Designing a minibinder against an ArnR1-like winged helix-turn-helix protein

The surface that the binder covers is formed by parts of two target helices, with neighboring strands and loops. It offers exposed hydrophobic side chains bordered by charged and polar ones. The target is an ArnR1-like winged helix-turn-helix domain-containing protein from Vulcanisaeta, possibly just one domain of it.

Target sequence: MYRKKPRTRVEIYADILLSLDKMGSCDKLSRLAMMVGVPYDRLIRYLNELKNLGLIRWEPYSGVYLTRKGLETLINAQSNRDNLVLILTEISQSVKTVT

Starting binder, 79 residues: PEEVVKKLAERLIEVSKEDEKGPPSYLVQKAAEQMVKGKITPETLARWLKLIIKFAEEEGEKLPEELLEIMNEIIKEVA

In silico complex, binder last:
């Protein structure tokens, strides 16, 4: 019997960005949580992290959508999930090194 | 329609390289490159071009008219 391992944080980031690419924007976060397959409270944490990386813009009453940097990241990854994970890993690591 | 969009994407790359441009032209060039490489569909390119136009409008940035004409032609071809 073979079990699928849980997604890493970066894999979840990729799934969020890919979902936003398809939707254009999202003003209903419960739907985004369902599409990405994460609990709502976890989605909130991931969205704040993506906002801090500059990949999304999130206004509580305006919704969630990609920034220019978020779109550039998707373009460079060719909207390919594996490519996106590689690029996001690099972005996440470079921010992490300062403290 | 894929071949037509691919030729239009080649023109996008040429036009976007001829002038130093702000961020919108840079994104157009990058998106068009993925189409020419065969890495994305015409539908994906059209969606990205619509987003780039939206970003330029929100930022008050003007895309060159020749670039916009080709971008809109791709969007129309896919629609």
């Amino acid at each position: 019997m073979y079990r699928k391992k849980p997604r890493t944080r970066v894999e979840i980031y990729a799934d969020i960005l890919l979902s936003l690419d398809k939707m254009g924007s999202c003003d209903k976060l419960s739907r985004l949580a369902m599409m990405v397959g994460v609990p709502y409270d976890r989605l909130i944490r991931y969205l704040n992290e993506l906002k801090n990386l500059g990949l999304i813009r999130w206004e509580p009453y305006s919704g969630v959508y990609l920034t220019r940097k978020g779109l550039e990241t998707l373009i460079n990854a060719q909207s390919n999930r594996d490519n996106l994970v590689l690029i996001l890993t690099e972005i996440s690591q470079s921010v992490k090194t300062v403290t | 329609p894929e071949e037509v969009v691919k030729k239009l994407a080649e023109r996008l790359i040429e036009v976007s390289k001829e002038d130093e441009k702000g961020p919108p032209s840079y994104l157009v060039q990058k998106a068009a490159e993925q189409m020419v490489k065969g890495k994305i569909t015409p539908e994906t390119l059209a969606r990205w071009l619509k987003l780039i136009i939206k970003f330029a409008e929100e930022e008050g940035e003007k895309l060159p008219e020749e670039l916009l004409e080709i971008m809109n032609e791709i969007i129309k071809e896919v629609a």

All structures here are computed, so every effect on binding is a prediction rather than a measurement. The binder meets the target with its second and third helices and the loops beside them. Substitutions are always in the binder, and each trial starts from the running best.

Trial 1. L51M replaces a helix 3 leucine that rests against target L71. Relative to the running best, predicted binding improves, and the substitution is kept. Methionine still touches L71 and also reaches target D21 and L66, although binder E59 loses its salt bridge to target R57. The longer, flexible side chain probably fills this space more completely.

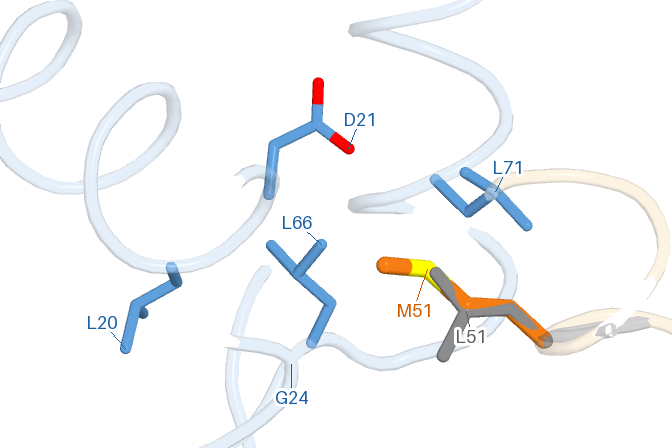
L51M near target D21, L66 and L71, with the old side chain gray, the new one orange and target residues blue. Throughout, dashed lines are the polar contacts of just the one model drawn; the discussion ignores those that don't recur across predictions.

Trial 2. I40G removes a loop side chain that lies against target Q78. The substitution is expected to weaken binding and is dropped. Glycine makes no lasting contact, and binder W48 loses touch with target L74. Isoleucine may both cover Q78 and steady the nearby packing.

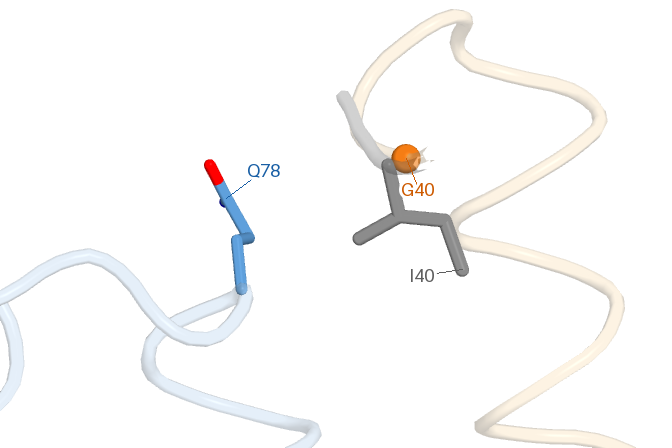
I40G beside target Q78.

Trial 3. L27A and Q34N alter helix 2, where L27 touches target E72 and Q34 hydrogen-bonds to target Q78 and the I75 backbone. Predicted binding stays about level, so the running best stands. Alanine only grazes I75, while asparagine keeps the backbone bond and touches Q78 without bonding to it. Binder Y26 loses its hydrogen bond to E72, and binder I40 and W48 leave Q78. The substitutions could each be harmless, or could offset one another.

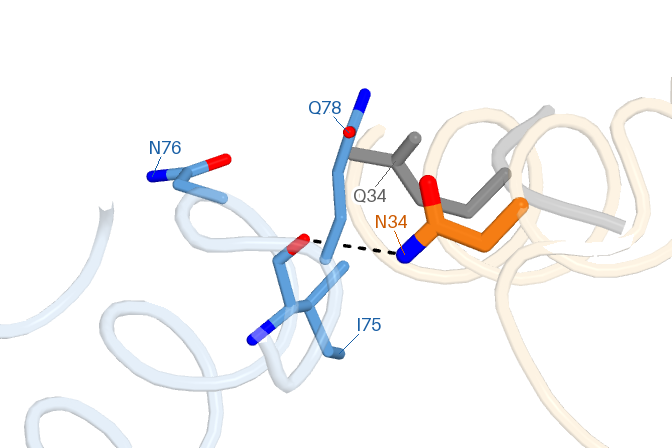
Q34N with target I75, N76 and Q78.

Trial 4. Y26H, L27F and M51G come together. Y26 hydrogen-bonds to target E72, L27 leans on it, and M51 spans target D21, L66 and L71. The computed verdict is detrimental, and the set is discarded. Histidine loses E72, phenylalanine touches E72 and I75, and glycine hardly reaches L71. Emptying the space that methionine filled is a plausible cause, though it is not isolated.

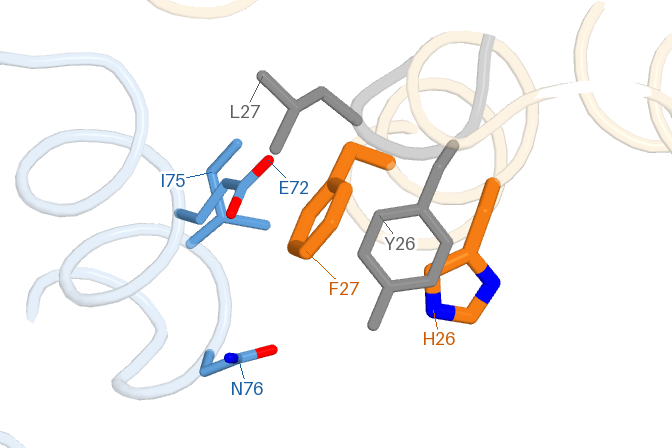
L27F and Y26H near target E72, I75 and N76.

Trial 5. L27V and K30R replace the leucine on target E72 and a lysine that brushes target I75. Predicted affinity is sharply down, and neither is kept. Valine retains E72 and arginine hydrogen-bonds to target N76, but binder Y26, Q34 and W48 lose their bonds to E72, the I75 backbone and D21, respectively. The new bond seems a poor exchange for those.

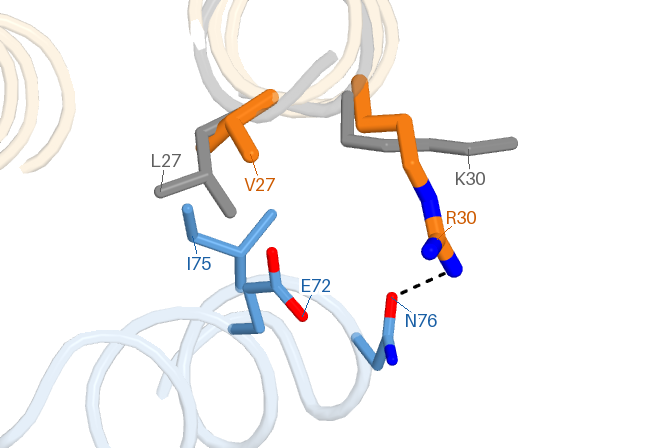
L27V and K30R near target E72, I75 and N76.

Trial 6. R47W and A56L alter helix 3. R47 forms a salt bridge with target D21 and hydrogen-bonds to its backbone, while A56 skims target R68. Modelled binding deteriorates greatly, and the pair is rejected. Tryptophan lies against target G24 and L66 instead, and leucine finds no regular partner. Losing the positive charge opposite D21 is a likely cost, though A56L may contribute.

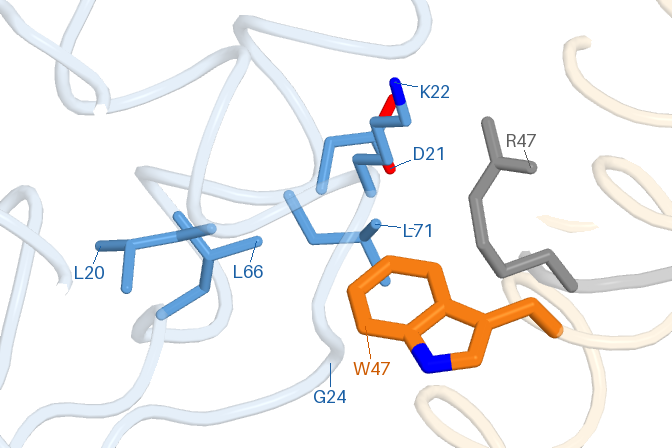
R47W near target D21, G24 and L66.

Trial 7. P24F and Q34N replace a proline that just reaches target R68 and the glutamine bonded to target Q78 and the I75 backbone. The prediction is stronger binding, and both are carried forward. Phenylalanine settles against R68, while asparagine behaves as in trial 3, with the same losses at Y26, I40 and W48. Aromatic rings pair well with arginine, which may explain the gain, but P24F is not tested alone.

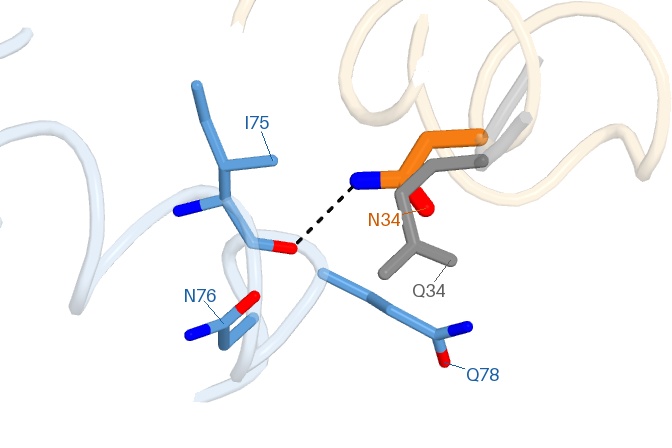
Q34N beside target I75, N76 and Q78.

Trial 8. F24D and R47K replace the ring on target R68 and the arginine paired with target D21. Computed binding goes down, and the running best stays. Aspartate forms a salt bridge with R68, and lysine reproduces arginine's interactions with D21. Elsewhere, binder N34 leaves Q78 and binder W48 leaves S79. Since position 47 keeps its contacts, the missing ring is the likelier cause.

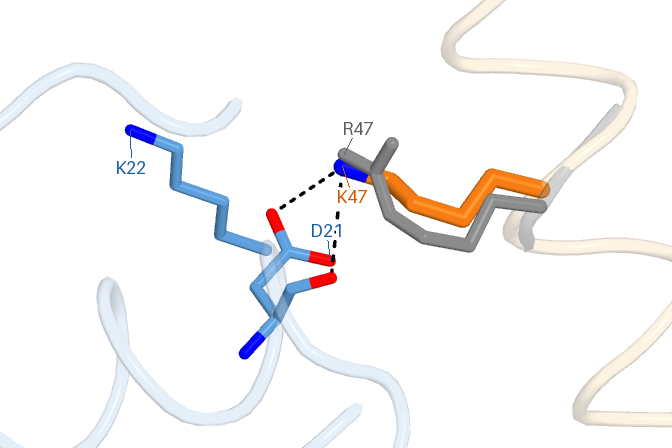
R47K with target D21 and K22.

Trial 9. N34E and K54E add negative charge. N34 bonds to the target I75 backbone and touches Q78, while K54 is marginally in reach of target Y65. The variant is predicted to be strongly detrimental and is set aside. E34 still touches Q78 but loses the backbone bond, and E54 has no persistent contact. Unlike an amide, a charged glutamate cannot donate a hydrogen bond to a backbone carbonyl, which may account for part of the loss.

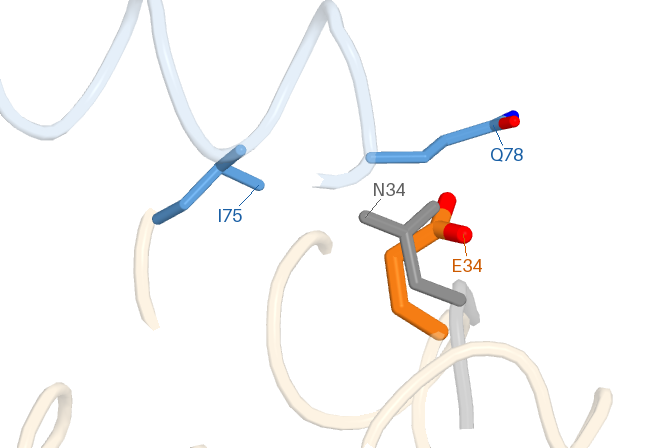
N34E with target I75 and Q78.

Trial 10. S25T, P42A and F55L are made together. S25 and P42 have no regular target partners, whereas F55 covers target T67, R68 and L71. Predicted affinity is up, and all three join the running best. T25 and A42 remain off the interface, and L55 lies against target Y65. Binder N34 gains a hydrogen bond to Q78, and W48 touches Q78 again. Leucine may let the helix seat better, but indirect effects of the other two are also possible.

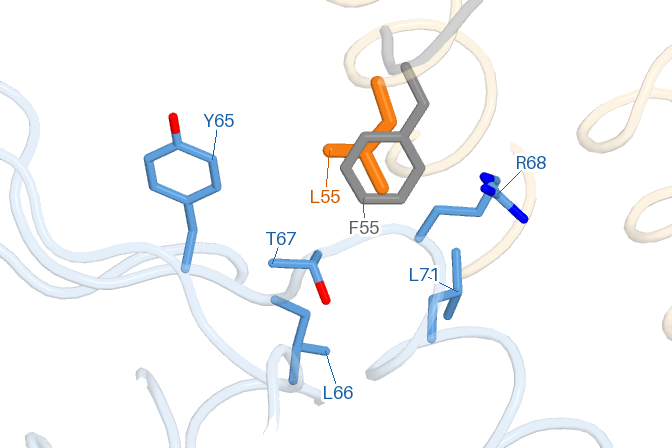
F55L among target Y65, T67, R68 and L71.

Trial 11. L27Q puts an amide in place of the leucine, which now touches target E72 and I75. Against the running best, predicted binding deteriorates severely, so leucine stays. The binder shifts on the target, glutamine only brushes L71, and binder N34 loses Q78. A polar group is probably hard to accommodate beside hydrophobic I75.

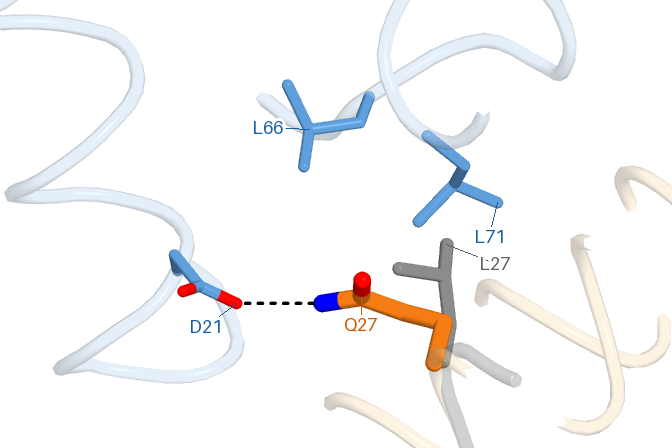
L27Q with target D21, L66 and L71, the old binder superimposed on the new pose.

Trial 12. L27Y, N34V and R47H replace the leucine on target E72 and I75, the asparagine bonded to I75 and Q78, and the arginine against D21 and K22. The set is expected to weaken binding greatly and is dropped. Tyrosine touches R68 and E72 but misses I75, valine loses the hydrogen bonds, and histidine scarcely reaches D21 or K22. With several anchors disturbed, no single substitution can be blamed.

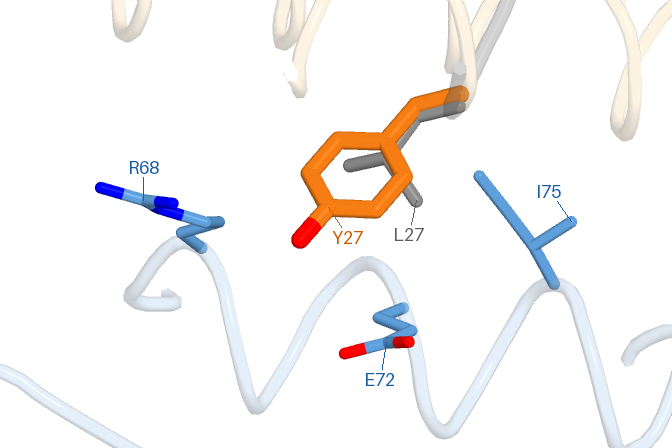
L27Y with target R68, E72 and I75.

Trial 13. F24E changes only the phenylalanine lying against target R68. Modelled binding goes down, and the ring is retained. Glutamate makes a salt bridge with R68, as aspartate does in trial 8. An exposed ion pair competes with water, so it may be worth less here than a broad aromatic contact.

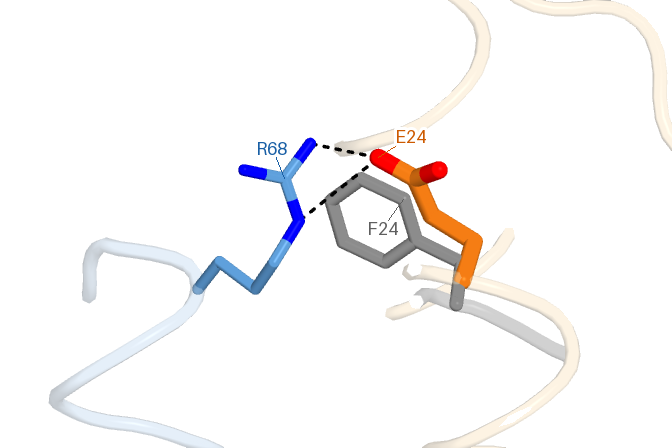
F24E beside target R68.

Trial 14. F24R and L55E put charges in place of the residues touching target R68 and Y65, respectively. The computed verdict is heavily detrimental, and both are discarded. The binder can no longer be placed reliably, so its contacts cannot be read. Repulsion from R68 and the loss of hydrophobic cover on Y65 are both plausible causes.

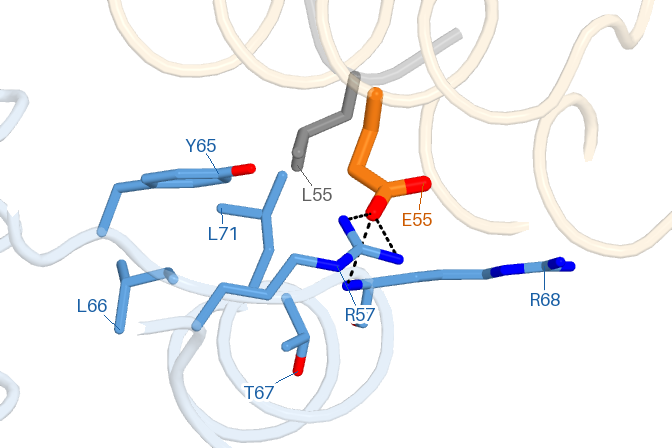
L55E with target R57, Y65, R68 and L71.

Trial 15. L27V, this time alone, shortens the leucine on target E72 and I75. Predicted affinity is down, and the running best holds. Valine touches R68 and E72 but not I75, and binder N34 loses Q78. Size alone is an unlikely explanation, since alanine is tolerated alongside Q34N in trial 3; valine's branching next to the backbone may suit this helix poorly.

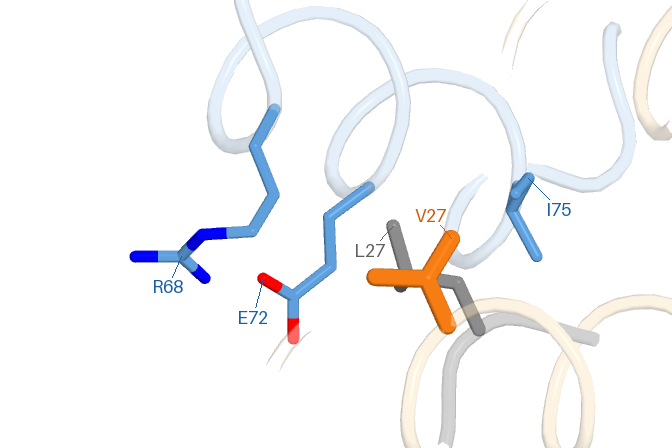
L27V with target R68, E72 and I75.

Trial 16. L27M and I40L exchange the hydrophobic residues on target E72 and I75 and on target Q78, respectively. Predicted binding deteriorates steeply, and the pair is rejected. Methionine spreads across R68, L71, E72 and I75, but L40 loses Q78, as do binder K39 and W48, and the N34 hydrogen bond to it breaks. Wider contact at position 27 apparently cannot offset the loosening around Q78.

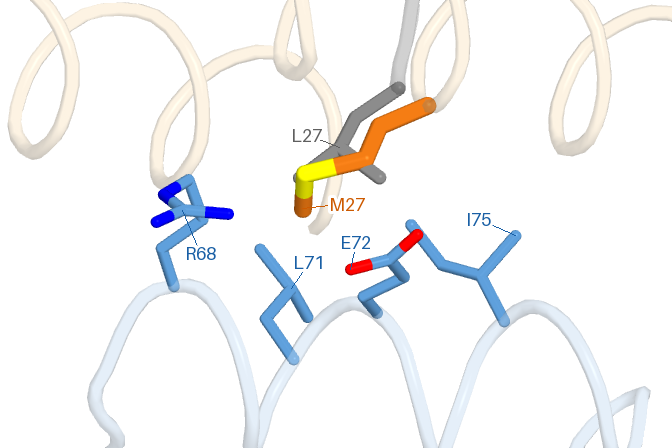
L27M with target R68, L71, E72 and I75.

Trial 17. L55A trims the leucine resting on target Y65. The expectation is weaker binding, so leucine remains. Alanine only skims target L66 and L71. Binder K54 picks up Y65, and W48 gains a hydrogen bond to target S79 but loses L71. The rearranged contacts seem not to replace the lost hydrophobic packing.

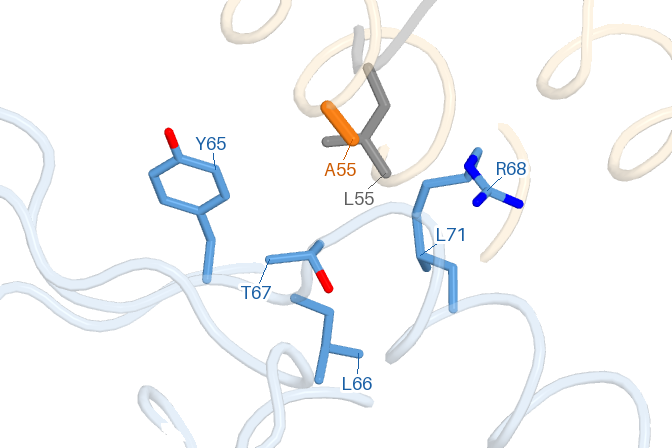
L55A near target Y65, L66 and L71.

Trial 18. F24D and R47Y replace the ring on target R68 and the arginine against target D21 and K22. Computed binding goes far down, and neither is kept. Aspartate again pairs with R68, while tyrosine leaves D21 and bonds to the target G24 backbone. Trial 8, with the same aspartate but lysine at 47, fares less badly on an earlier running best, suggesting that the positive charge matters.

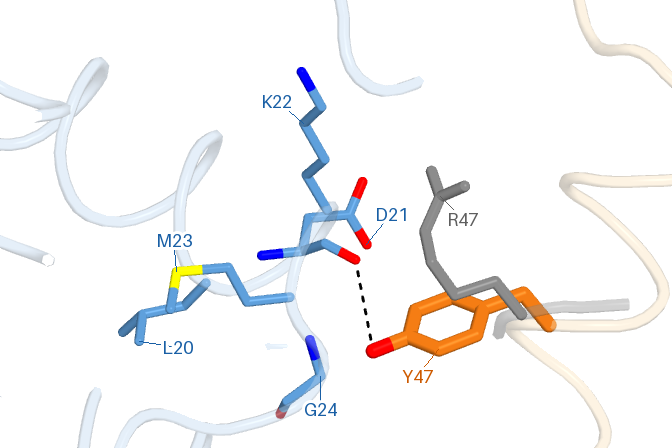
R47Y near target D21, K22 and G24.

Trial 19. L55V shortens the side chain on target Y65. The predicted verdict is detrimental, and it is dropped. Valine touches target L71 instead, and binder W48 loses L71 and L74. Like alanine, valine seems too short to reach Y65 and appears to unsettle the tryptophan.

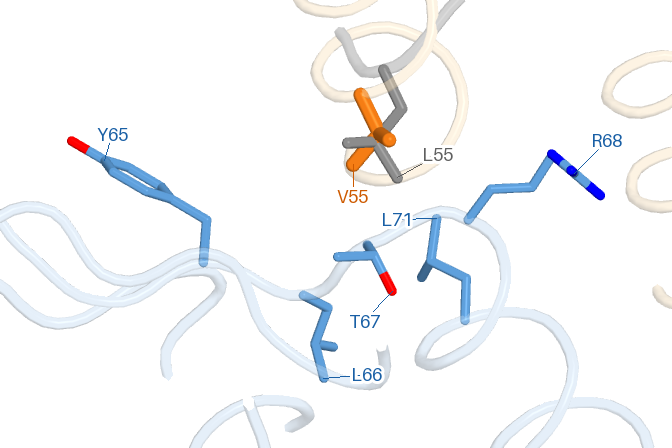
L55V near target Y65 and L71.

The best design overall comes from trial 10. It carries P24F, S25T, Q34N, P42A, L51M and F55L, and is predicted to bind far better than the start, with a confidently modelled interface.

Final sequence: PEEVVKKLAERLIEVSKEDEKGPFTYLVQKAAENMVKGKITAETLARWLKMIIKLAEEEGEKLPEELLEIMNEIIKEVA

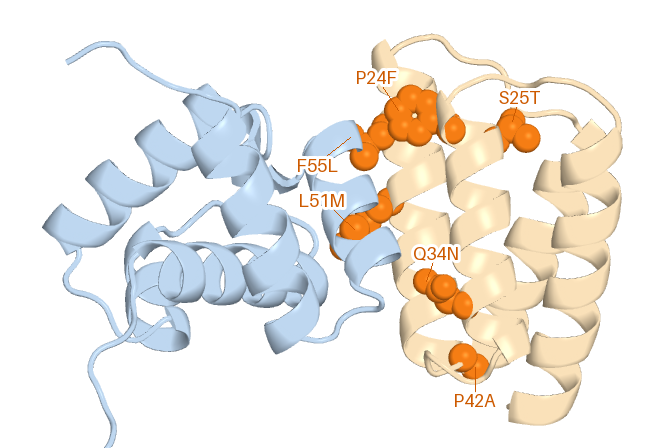
The final complex, with the target pale blue, the binder pale orange and side chains that differ from the start as orange spheres.

The predictions favor a hydrophobic center with polar anchors around it. Binder W48, never varied, covers target L71, L74 and I75 and hydrogen-bonds to D21. Around it, they favor methionine at 51 against L71 and D21, leucine at 27 against E72 and I75, and leucine at 55 against Y65. At the edges, they favor an aromatic ring at 24 on target R68, a positive side chain at 47 facing D21, an amide at 34 for the I75 backbone and Q78, and isoleucine at 40 beside Q78.

They disfavor trading the ring at 24 for an acid, placing glutamine or valine at 27, shortening 55 and stripping the side chain from 40. Variants that remove the charge at 47 or the amide at 34 also fare badly, though always with other substitutions. A new salt bridge or hydrogen bond is no guarantee of better predicted binding, especially when established contacts are lost with it.